The starting design was an 83-residue minibinder that laid two helices against a helical face of a DUF5652 domain-containing protein from Actinomycetes. Hydrophobic side chains filled the middle of the interface, with glutamates meeting target arginines at either end. All structures and binding effects here were predicted by computer, not measured.

Target: MARTTWNDLSSRTRRLIIIGGALDGALKAAALVDLARRPAAEVRGSKVSWAVAITLINSLGAIPIAYFGYGRRPRR

Starting design: PPPTPAERLAFAKINAIIIGLAILATGEIEKGIAALEDLLENEAGLMPPKEIALTKETVATLKKVVAYIKKEVDELTEAVKNN

Computed backbone of the complex, before any changes:
């Protein structure tokens, strides 16, 4: 029985860490696709600022959710 | 007024960067898929049956998400090339 820090975690904990990372990647990718698709006039702030925030801030999806909920201008 | 040629080029460069970042993010999803598949192969005996089923469903969902995002990235890449 080899001991490692990763193997000391329960199987459930390892799965949750992996799923959390994959979910974070999915939210980032979805937000970045939406951001790329939208003209700058439909984005609150700048597209560059949102791209940096979505990519660099590891918030477990909070920044992508903020983009979808706040960063897009309401449709008229 | 319509955007100037310089503004159009800047918008295209920004969108190309954003598309590149989206591609990198799909790579993180794919790493997660591979890690979950490895756990299913090597550690299923340590998992309750309902957690095995949930993990398999999560993998399938993540693969569908990756496929969708890659399709959208391909369409956006064509749009950038045409500008």
């Amino acid at each position: 029985m080899a001991r490692t820090t990763w193997n000391d975690l329960s199987s459930r904990t390892r799965r949750l860490i992996i799923i959390g990372g994959a979910l974070d990647g999915a939210l980032k990718a979805a937000a970045l696709v939406d951001l790329a698709r939208r003209p700058a006039a439909e984005v609150r702030g700048s597209k560059v600022s949102w791209a940096v925030a979505i990519t660099l801030i590891n918030s477990l999806g909070a920044i992508p959710i903020a983009y979808f909920g706040y960063g897009r201008r309401p449709r008229r | 007024p319509p955007p100037t040629p310089a503004e159009r080029l800047a918008f295209a460069k920004i969108n190309a960067i954003i598309i590149g970042l989206a591609i990198l993010a799909t790579g993180e999803i794919e790493k997660g898929i591979a890690a979950l598949e490895d756990l299913l192969e090597n550690e299923a005996g340590l998992m309750p049956p309902k957690e095995i089923a949930l993990t398999k469903e999560t993998v399938a969902t993540l693969k569908k998400v990756v496929a969708y995002i890659k399709k959208e990235v391909d369409e956006l890449t064509e749009a950038v090339k045409n500008n």

Each trial changed binder residues in the parent sequence, meaning the best design so far, and only a variant that improved on it was carried forward.

## Trial 1: Ile29, Glu51

Isoleucine 29, on target Gly25 and Ala26, went to phenylalanine, and glutamate 51, paired with target Arg12 and Arg15, to aspartate. Predicted affinity stayed about the same. Phe29 added target Ala22 and Asp51 kept both salt bridges, while gains and losses elsewhere may have cancelled out.

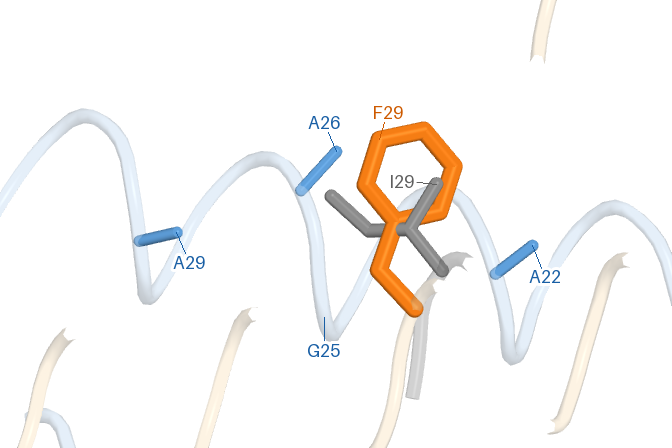
Isoleucine 29 (gray) to phenylalanine (orange), with target Ala22, Gly25, Ala26 and Ala29 in blue. Here and below, any dashes link polar atoms that lie close in one sampled model; only those that persist from model to model count as bonds in the text.

## Trial 2: Leu62, Ile69

Leucine 62, on target Ala22, became tryptophan, and isoleucine 69, on target Ala29, became histidine. This sequence was predicted to bind about as tightly. The rings added target Ile19 and Ala30 respectively, perhaps offset by contacts lost at binder Leu39 and Thr58.

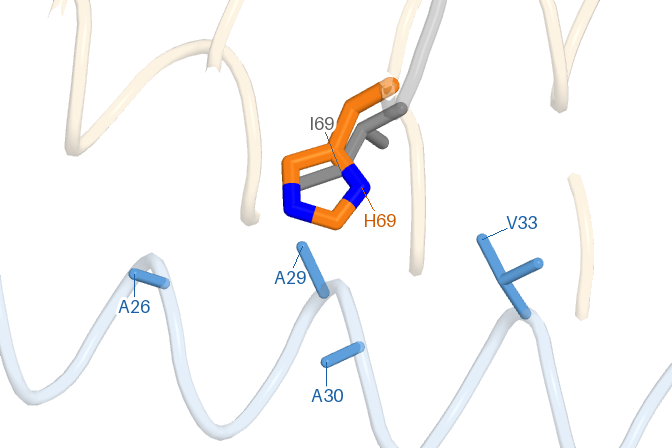
Isoleucine 69 to histidine, beside target Ala29 and Ala30.

## Trial 3: Ile69

Isoleucine 69, on target Ala29, went to phenylalanine. This made modelled binding stronger and entered the parent sequence. The ring covered target Ala26, Ala29 and Ala30, whose small side chains probably left room for a flat group.

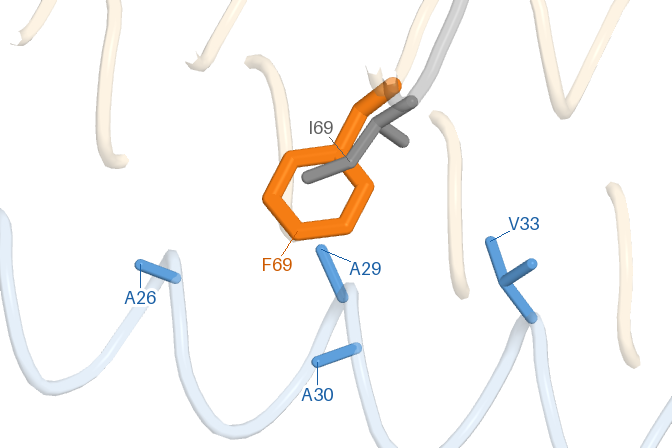
Isoleucine 69 to phenylalanine, beside target Ala26, Ala29 and Ala30.

## Trial 4: Thr58, Phe69, Glu72

Threonine 58, on target Ile19, became tyrosine; phenylalanine 69, on the target's alanine patch, became valine; and glutamate 72, on target Val33 and Arg37, became isoleucine. Predicted affinity fell sharply. Tyr58 gained no partners, Val69 covered less of the patch, and Ile72 lost the Arg37 salt bridge. Either loss could have contributed.

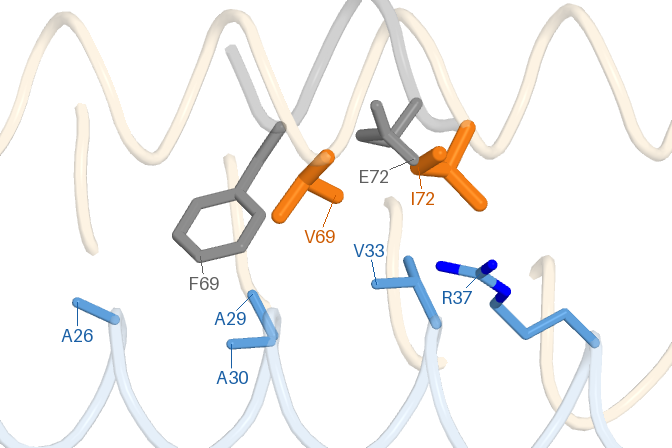
Phenylalanine 69 to valine and glutamate 72 to isoleucine, near target Ala29, Val33 and Arg37.

## Trial 5: Glu43, Glu51, Glu72

Glutamate 43 went to arginine, glutamate 51 to lysine and glutamate 72 to histidine. They had faced target Arg14, Arg12 and Arg15, and Arg37, respectively. The sequence was predicted to bind far more loosely. No reliable complex emerged, plausibly because the acids complementing those arginines were gone.

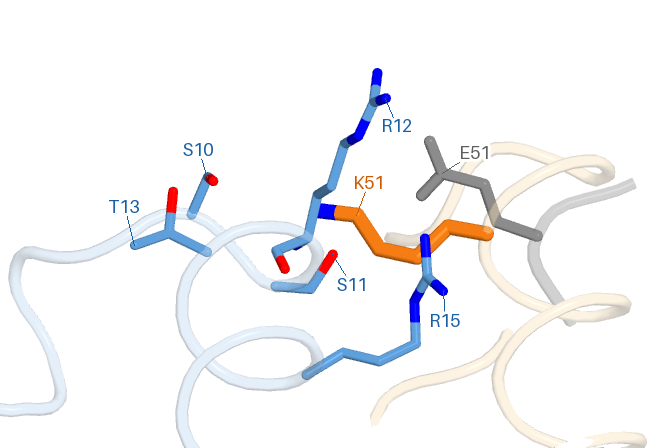
Glutamate 51 to lysine, overlaid on the parent's pose near target Arg12 and Arg15.

## Trial 6: Ile14

Isoleucine 14, resting on target Val48, became proline. This weakened computed binding. Pro14 only grazed Val48 and, lacking a backbone NH, may also have strained the first helix.

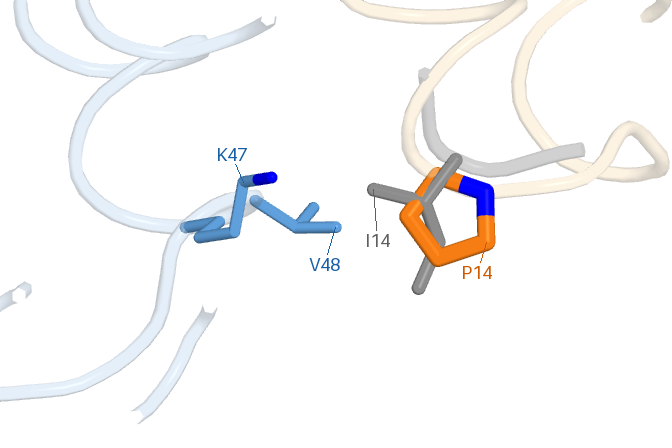
Isoleucine 14 to proline, beside target Lys47 and Val48.

## Trial 7: Glu51, Glu72

Glutamate 51, lightly touching target Arg12 and Arg15, became tyrosine, and glutamate 72, paired with target Arg37, became tryptophan. Predicted affinity dropped steeply. The binder could not be placed with confidence; lost charge and added bulk were both possible causes.

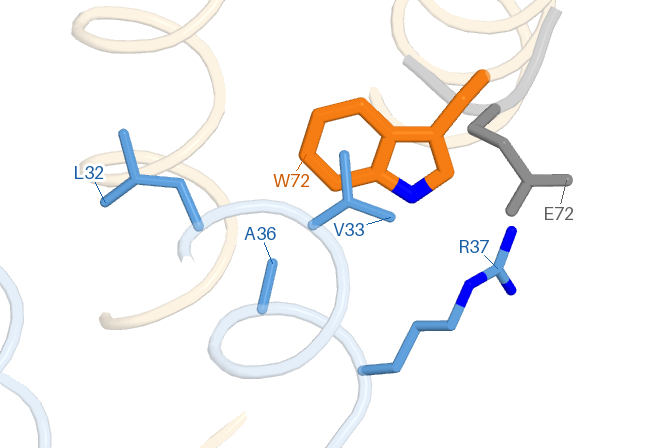
Glutamate 72 to tryptophan, overlaid on the parent's pose near target Val33 and Arg37.

## Trial 8: Ala25, Ala35, Leu36

Alanine 25, against target Lys28 and Ala29, went to tryptophan. Around target Ile18, alanine 35 went to tyrosine and leucine 36 to methionine. The modelled sequence bound much more loosely. Its placement was uncertain, though large rings replacing alanines may have held the helices apart.

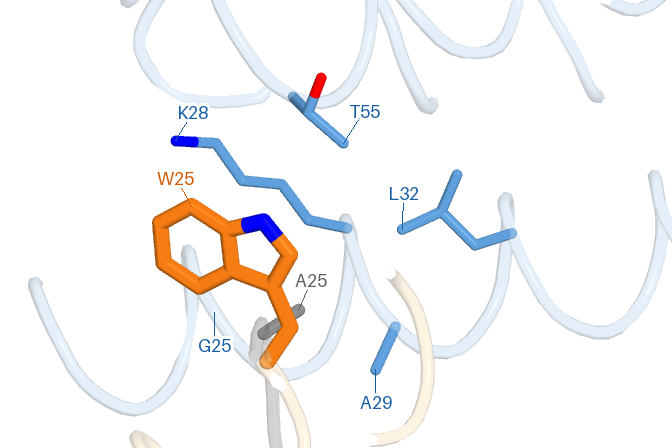
Alanine 25 to tryptophan, near target Lys28, Ala29 and Leu32.

## Trial 9: Ile19, Leu54

Isoleucine 19, which brushed target Ala36, became arginine, and leucine 54, with no consistent target partner, became valine. The pair made predicted binding much weaker. Arg19 held no lasting contact and Val54 only skimmed target Arg15, so the contacts did not explain the drop.

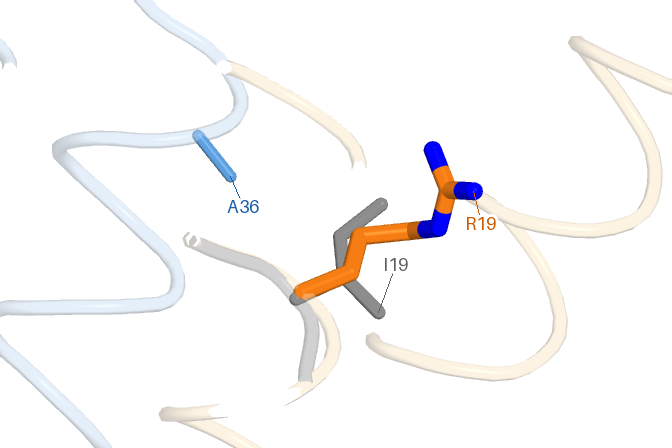
Isoleucine 19 to arginine, near target Ala36.

## Trial 10: Ile29

Isoleucine 29, over target Gly25 and Ala26, became tyrosine. Computed affinity went far down, with no dependable bound structure. Since phenylalanine had been tolerated in trial 1, the extra hydroxyl may have been hard to bury, although the surrounding sequence also differed.

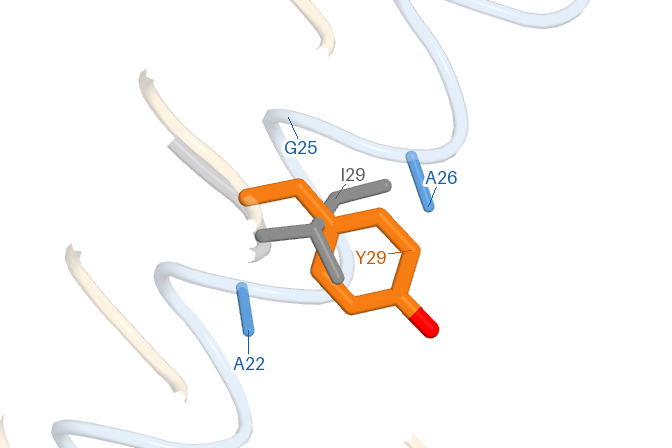
Isoleucine 29 to tyrosine, near target Ala22, Gly25 and Ala26.

## Trial 11: Glu28, Phe69

Glutamate 28, paired with target Lys28 but close to acidic Asp24, became leucine, and phenylalanine 69, on the target's alanine patch, became tryptophan. The sequence was predicted to bind far less tightly. Leu28 kept only target Gly25, and Trp69 traded target Ala26 for Val33. The missing salt bridge was one plausible cause.

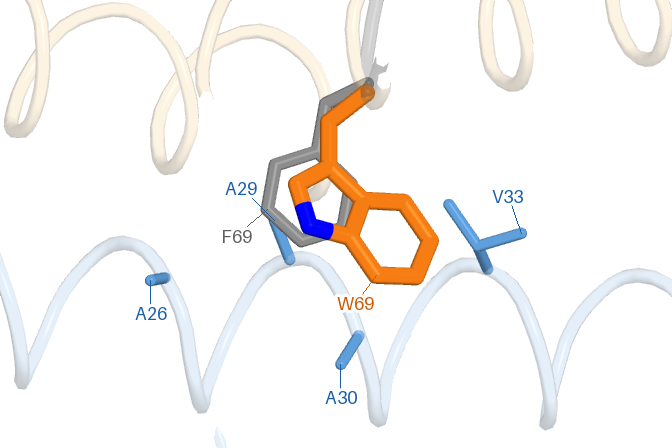
Phenylalanine 69 to tryptophan, beside target Ala29, Ala30 and Val33.

## Trial 12: Ala25, Ile29

Alanine 25, on target Lys28 and Ala29, went to leucine, and isoleucine 29, on target Gly25 and Ala26, to tryptophan. Together they greatly weakened modelled binding. No trustworthy arrangement resulted, perhaps because of crowding where the helices ran close.

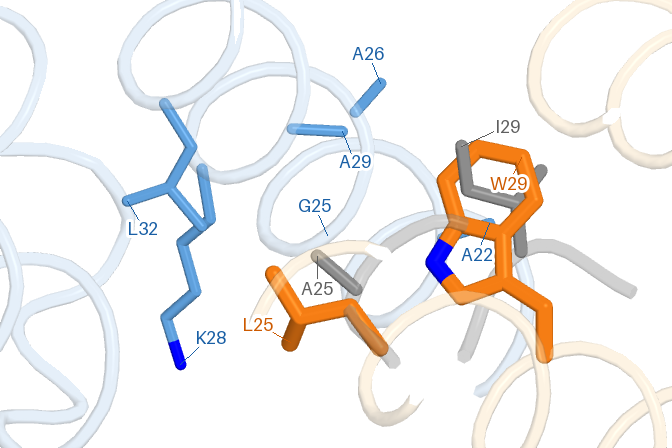
Alanine 25 to leucine and isoleucine 29 to tryptophan, near target Gly25, Ala26 and Ala29.

## Trial 13: Ile18

Isoleucine 18, nestled among target Leu32, Leu35, Ala36, Lys47 and Ala51, became leucine. Predicted affinity went down. Leu18 lost Leu32 and Lys47 despite being the same size, suggesting that this pocket was sensitive to branching.

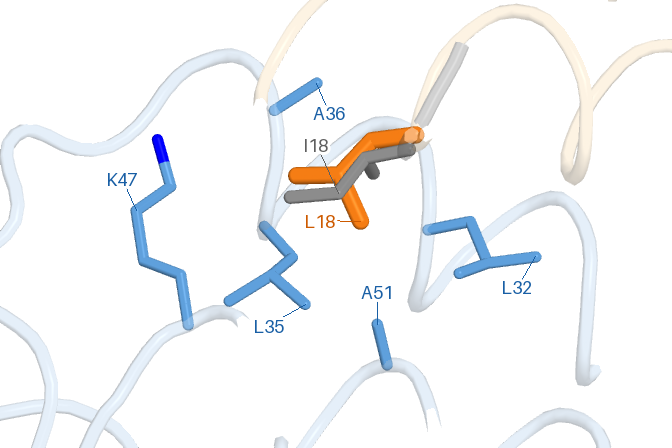
Isoleucine 18 to leucine, among target Leu32, Leu35, Ala36, Lys47 and Ala51.

## Trial 14: Ile18

In the same pocket, isoleucine 18 went to phenylalanine. This sequence was expected to bind far more loosely. It found no convincing placement, probably because the ring was too large for the space.

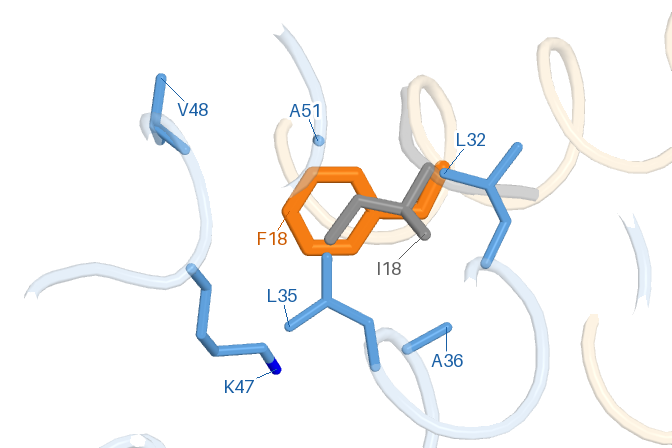
Isoleucine 18 to phenylalanine, near target Leu32, Leu35 and Ala51.

## Trial 15: Ala22, Leu62

Alanine 22, just reaching target Ala29, Leu32 and Val33, became leucine, and leucine 62, on target Ala22, became phenylalanine. The changes strengthened predicted binding, and both were kept. Leu22 now packed against those neighbours, while Phe62 added target Ile19 and Leu23. Either or both may have filled spare space.

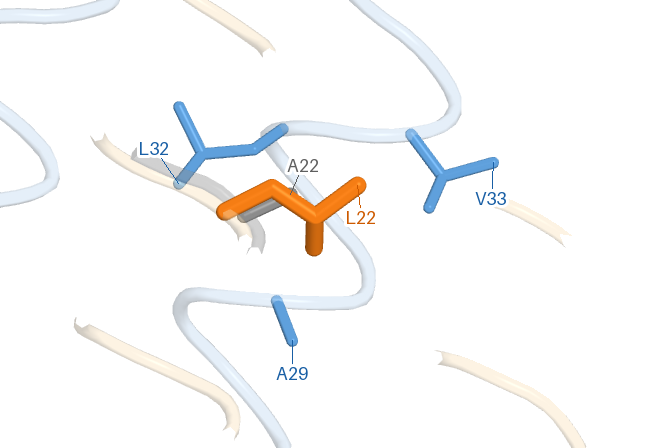
Alanine 22 to leucine, beside target Ala29, Leu32 and Val33.

## Trial 16: Ile14, Thr26

Isoleucine 14, on target Lys47 and Val48, became glutamine, and threonine 26, grazing target Ala29, became tryptophan. Computed affinity fell a long way. Gln14 scarcely reached those partners and Trp26 found none, so lost hydrophobic packing probably contributed.

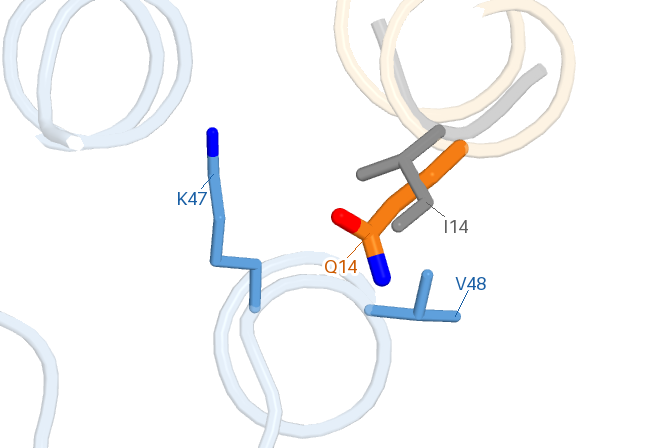
Isoleucine 14 to glutamine, beside target Lys47 and Val48.

## Trial 17: Leu21, Phe69

Leucine 21, on target Ala51 and Thr55, went to alanine, and phenylalanine 69, now on target Ala29, Ala30 and Val33, to valine. The modelled sequence bound about as tightly. Ala21 touched target Leu32 and Thr55, and Val69 only Ala29. Why the thinner packing cost so little was unclear.

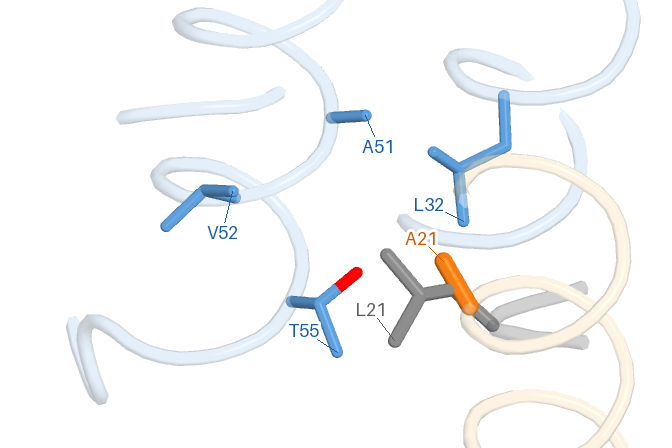
Leucine 21 to alanine, near target Leu32, Ala51 and Thr55.

## Trial 18: Leu21, Glu28, Ala35

Leucine 21, on target Ala51 and Thr55, became phenylalanine; glutamate 28, by target Asp24 and Lys28, became glutamine; and alanine 35, on target Ile18, became methionine. This made predicted binding stronger, and all three were kept. Phe21 added target Leu32, Val52 and Leu56, while Met35 stayed on target Ile18. Gln28 hydrogen-bonded to target Asp24, Lys28 and the Gly21 backbone. Broader packing and relief of charge repulsion could both have helped.

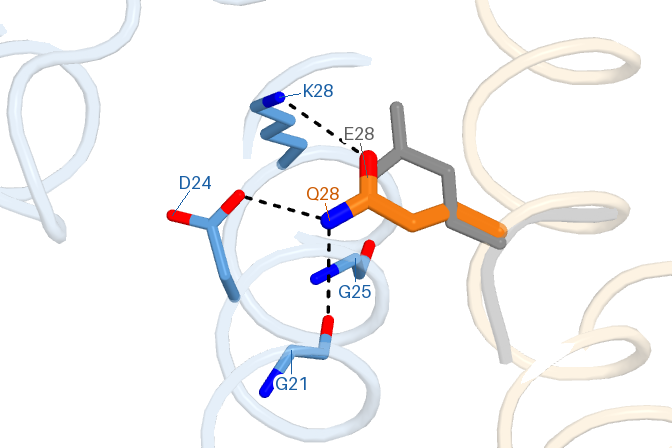
Glutamate 28 to glutamine, beside target Gly21, Asp24 and Lys28.

## Trial 19: Ile14, Leu39, Glu43

Isoleucine 14, on target Lys47 and Val48, became methionine; leucine 39, on target Arg15 and Ile18, became proline; and glutamate 43, bonded to target Ser11 and Arg14, became aspartate. Predicted affinity decreased. Met14 lost Val48 and the other two disengaged, possibly through helix distortion and aspartate's shorter reach.

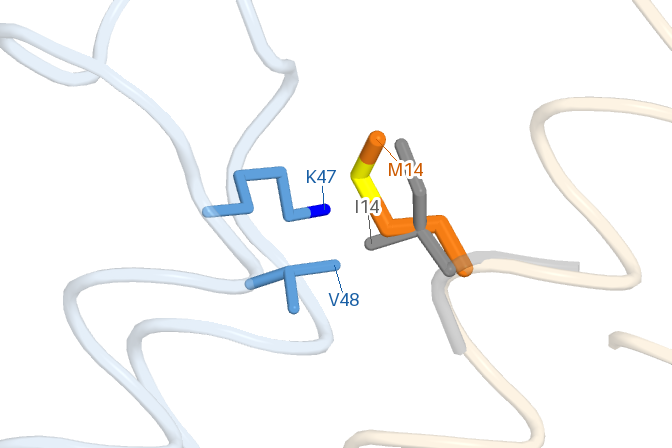
Isoleucine 14 to methionine, beside target Lys47 and Val48.

## What the predictions favored

The best design came from trial 18 and was predicted to bind far better than the start. It carried the new residues Phe21, Leu22, Gln28, Met35, Phe62 and Phe69.

Final design: PPPTPAERLAFAKINAIIIGFLILATGQIEKGIAMLEDLLENEAGLMPPKEIALTKETVATFKKVVAYFKKEVDELTEAVKNN

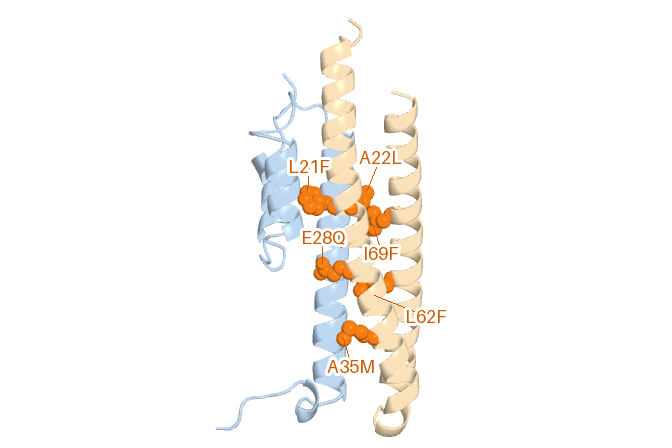
The final complex, with the target pale blue, the binder pale orange and changed side chains as orange spheres.

The predictions favored a closely fitted hydrophobic centre, with binder Ile14 on target Val48 and binder Ile18 in the adjoining pocket. Larger nonpolar side chains suited binder positions 21, 22, 62 and 69, although only Phe69 improved things in a trial by itself, and it later seemed replaceable. Around that centre, the preferred design had a neutral hydrogen-bonding residue at 28 and glutamates at 43, 51 and 72 facing the target's arginines.

The things to avoid, several seen only in combination, were stripping or reversing those negative charges, putting proline in the first helix, replacing binder Ile14 or Ile18, enlarging binder Ala25, and placing tyrosine or tryptophan at binder position 29.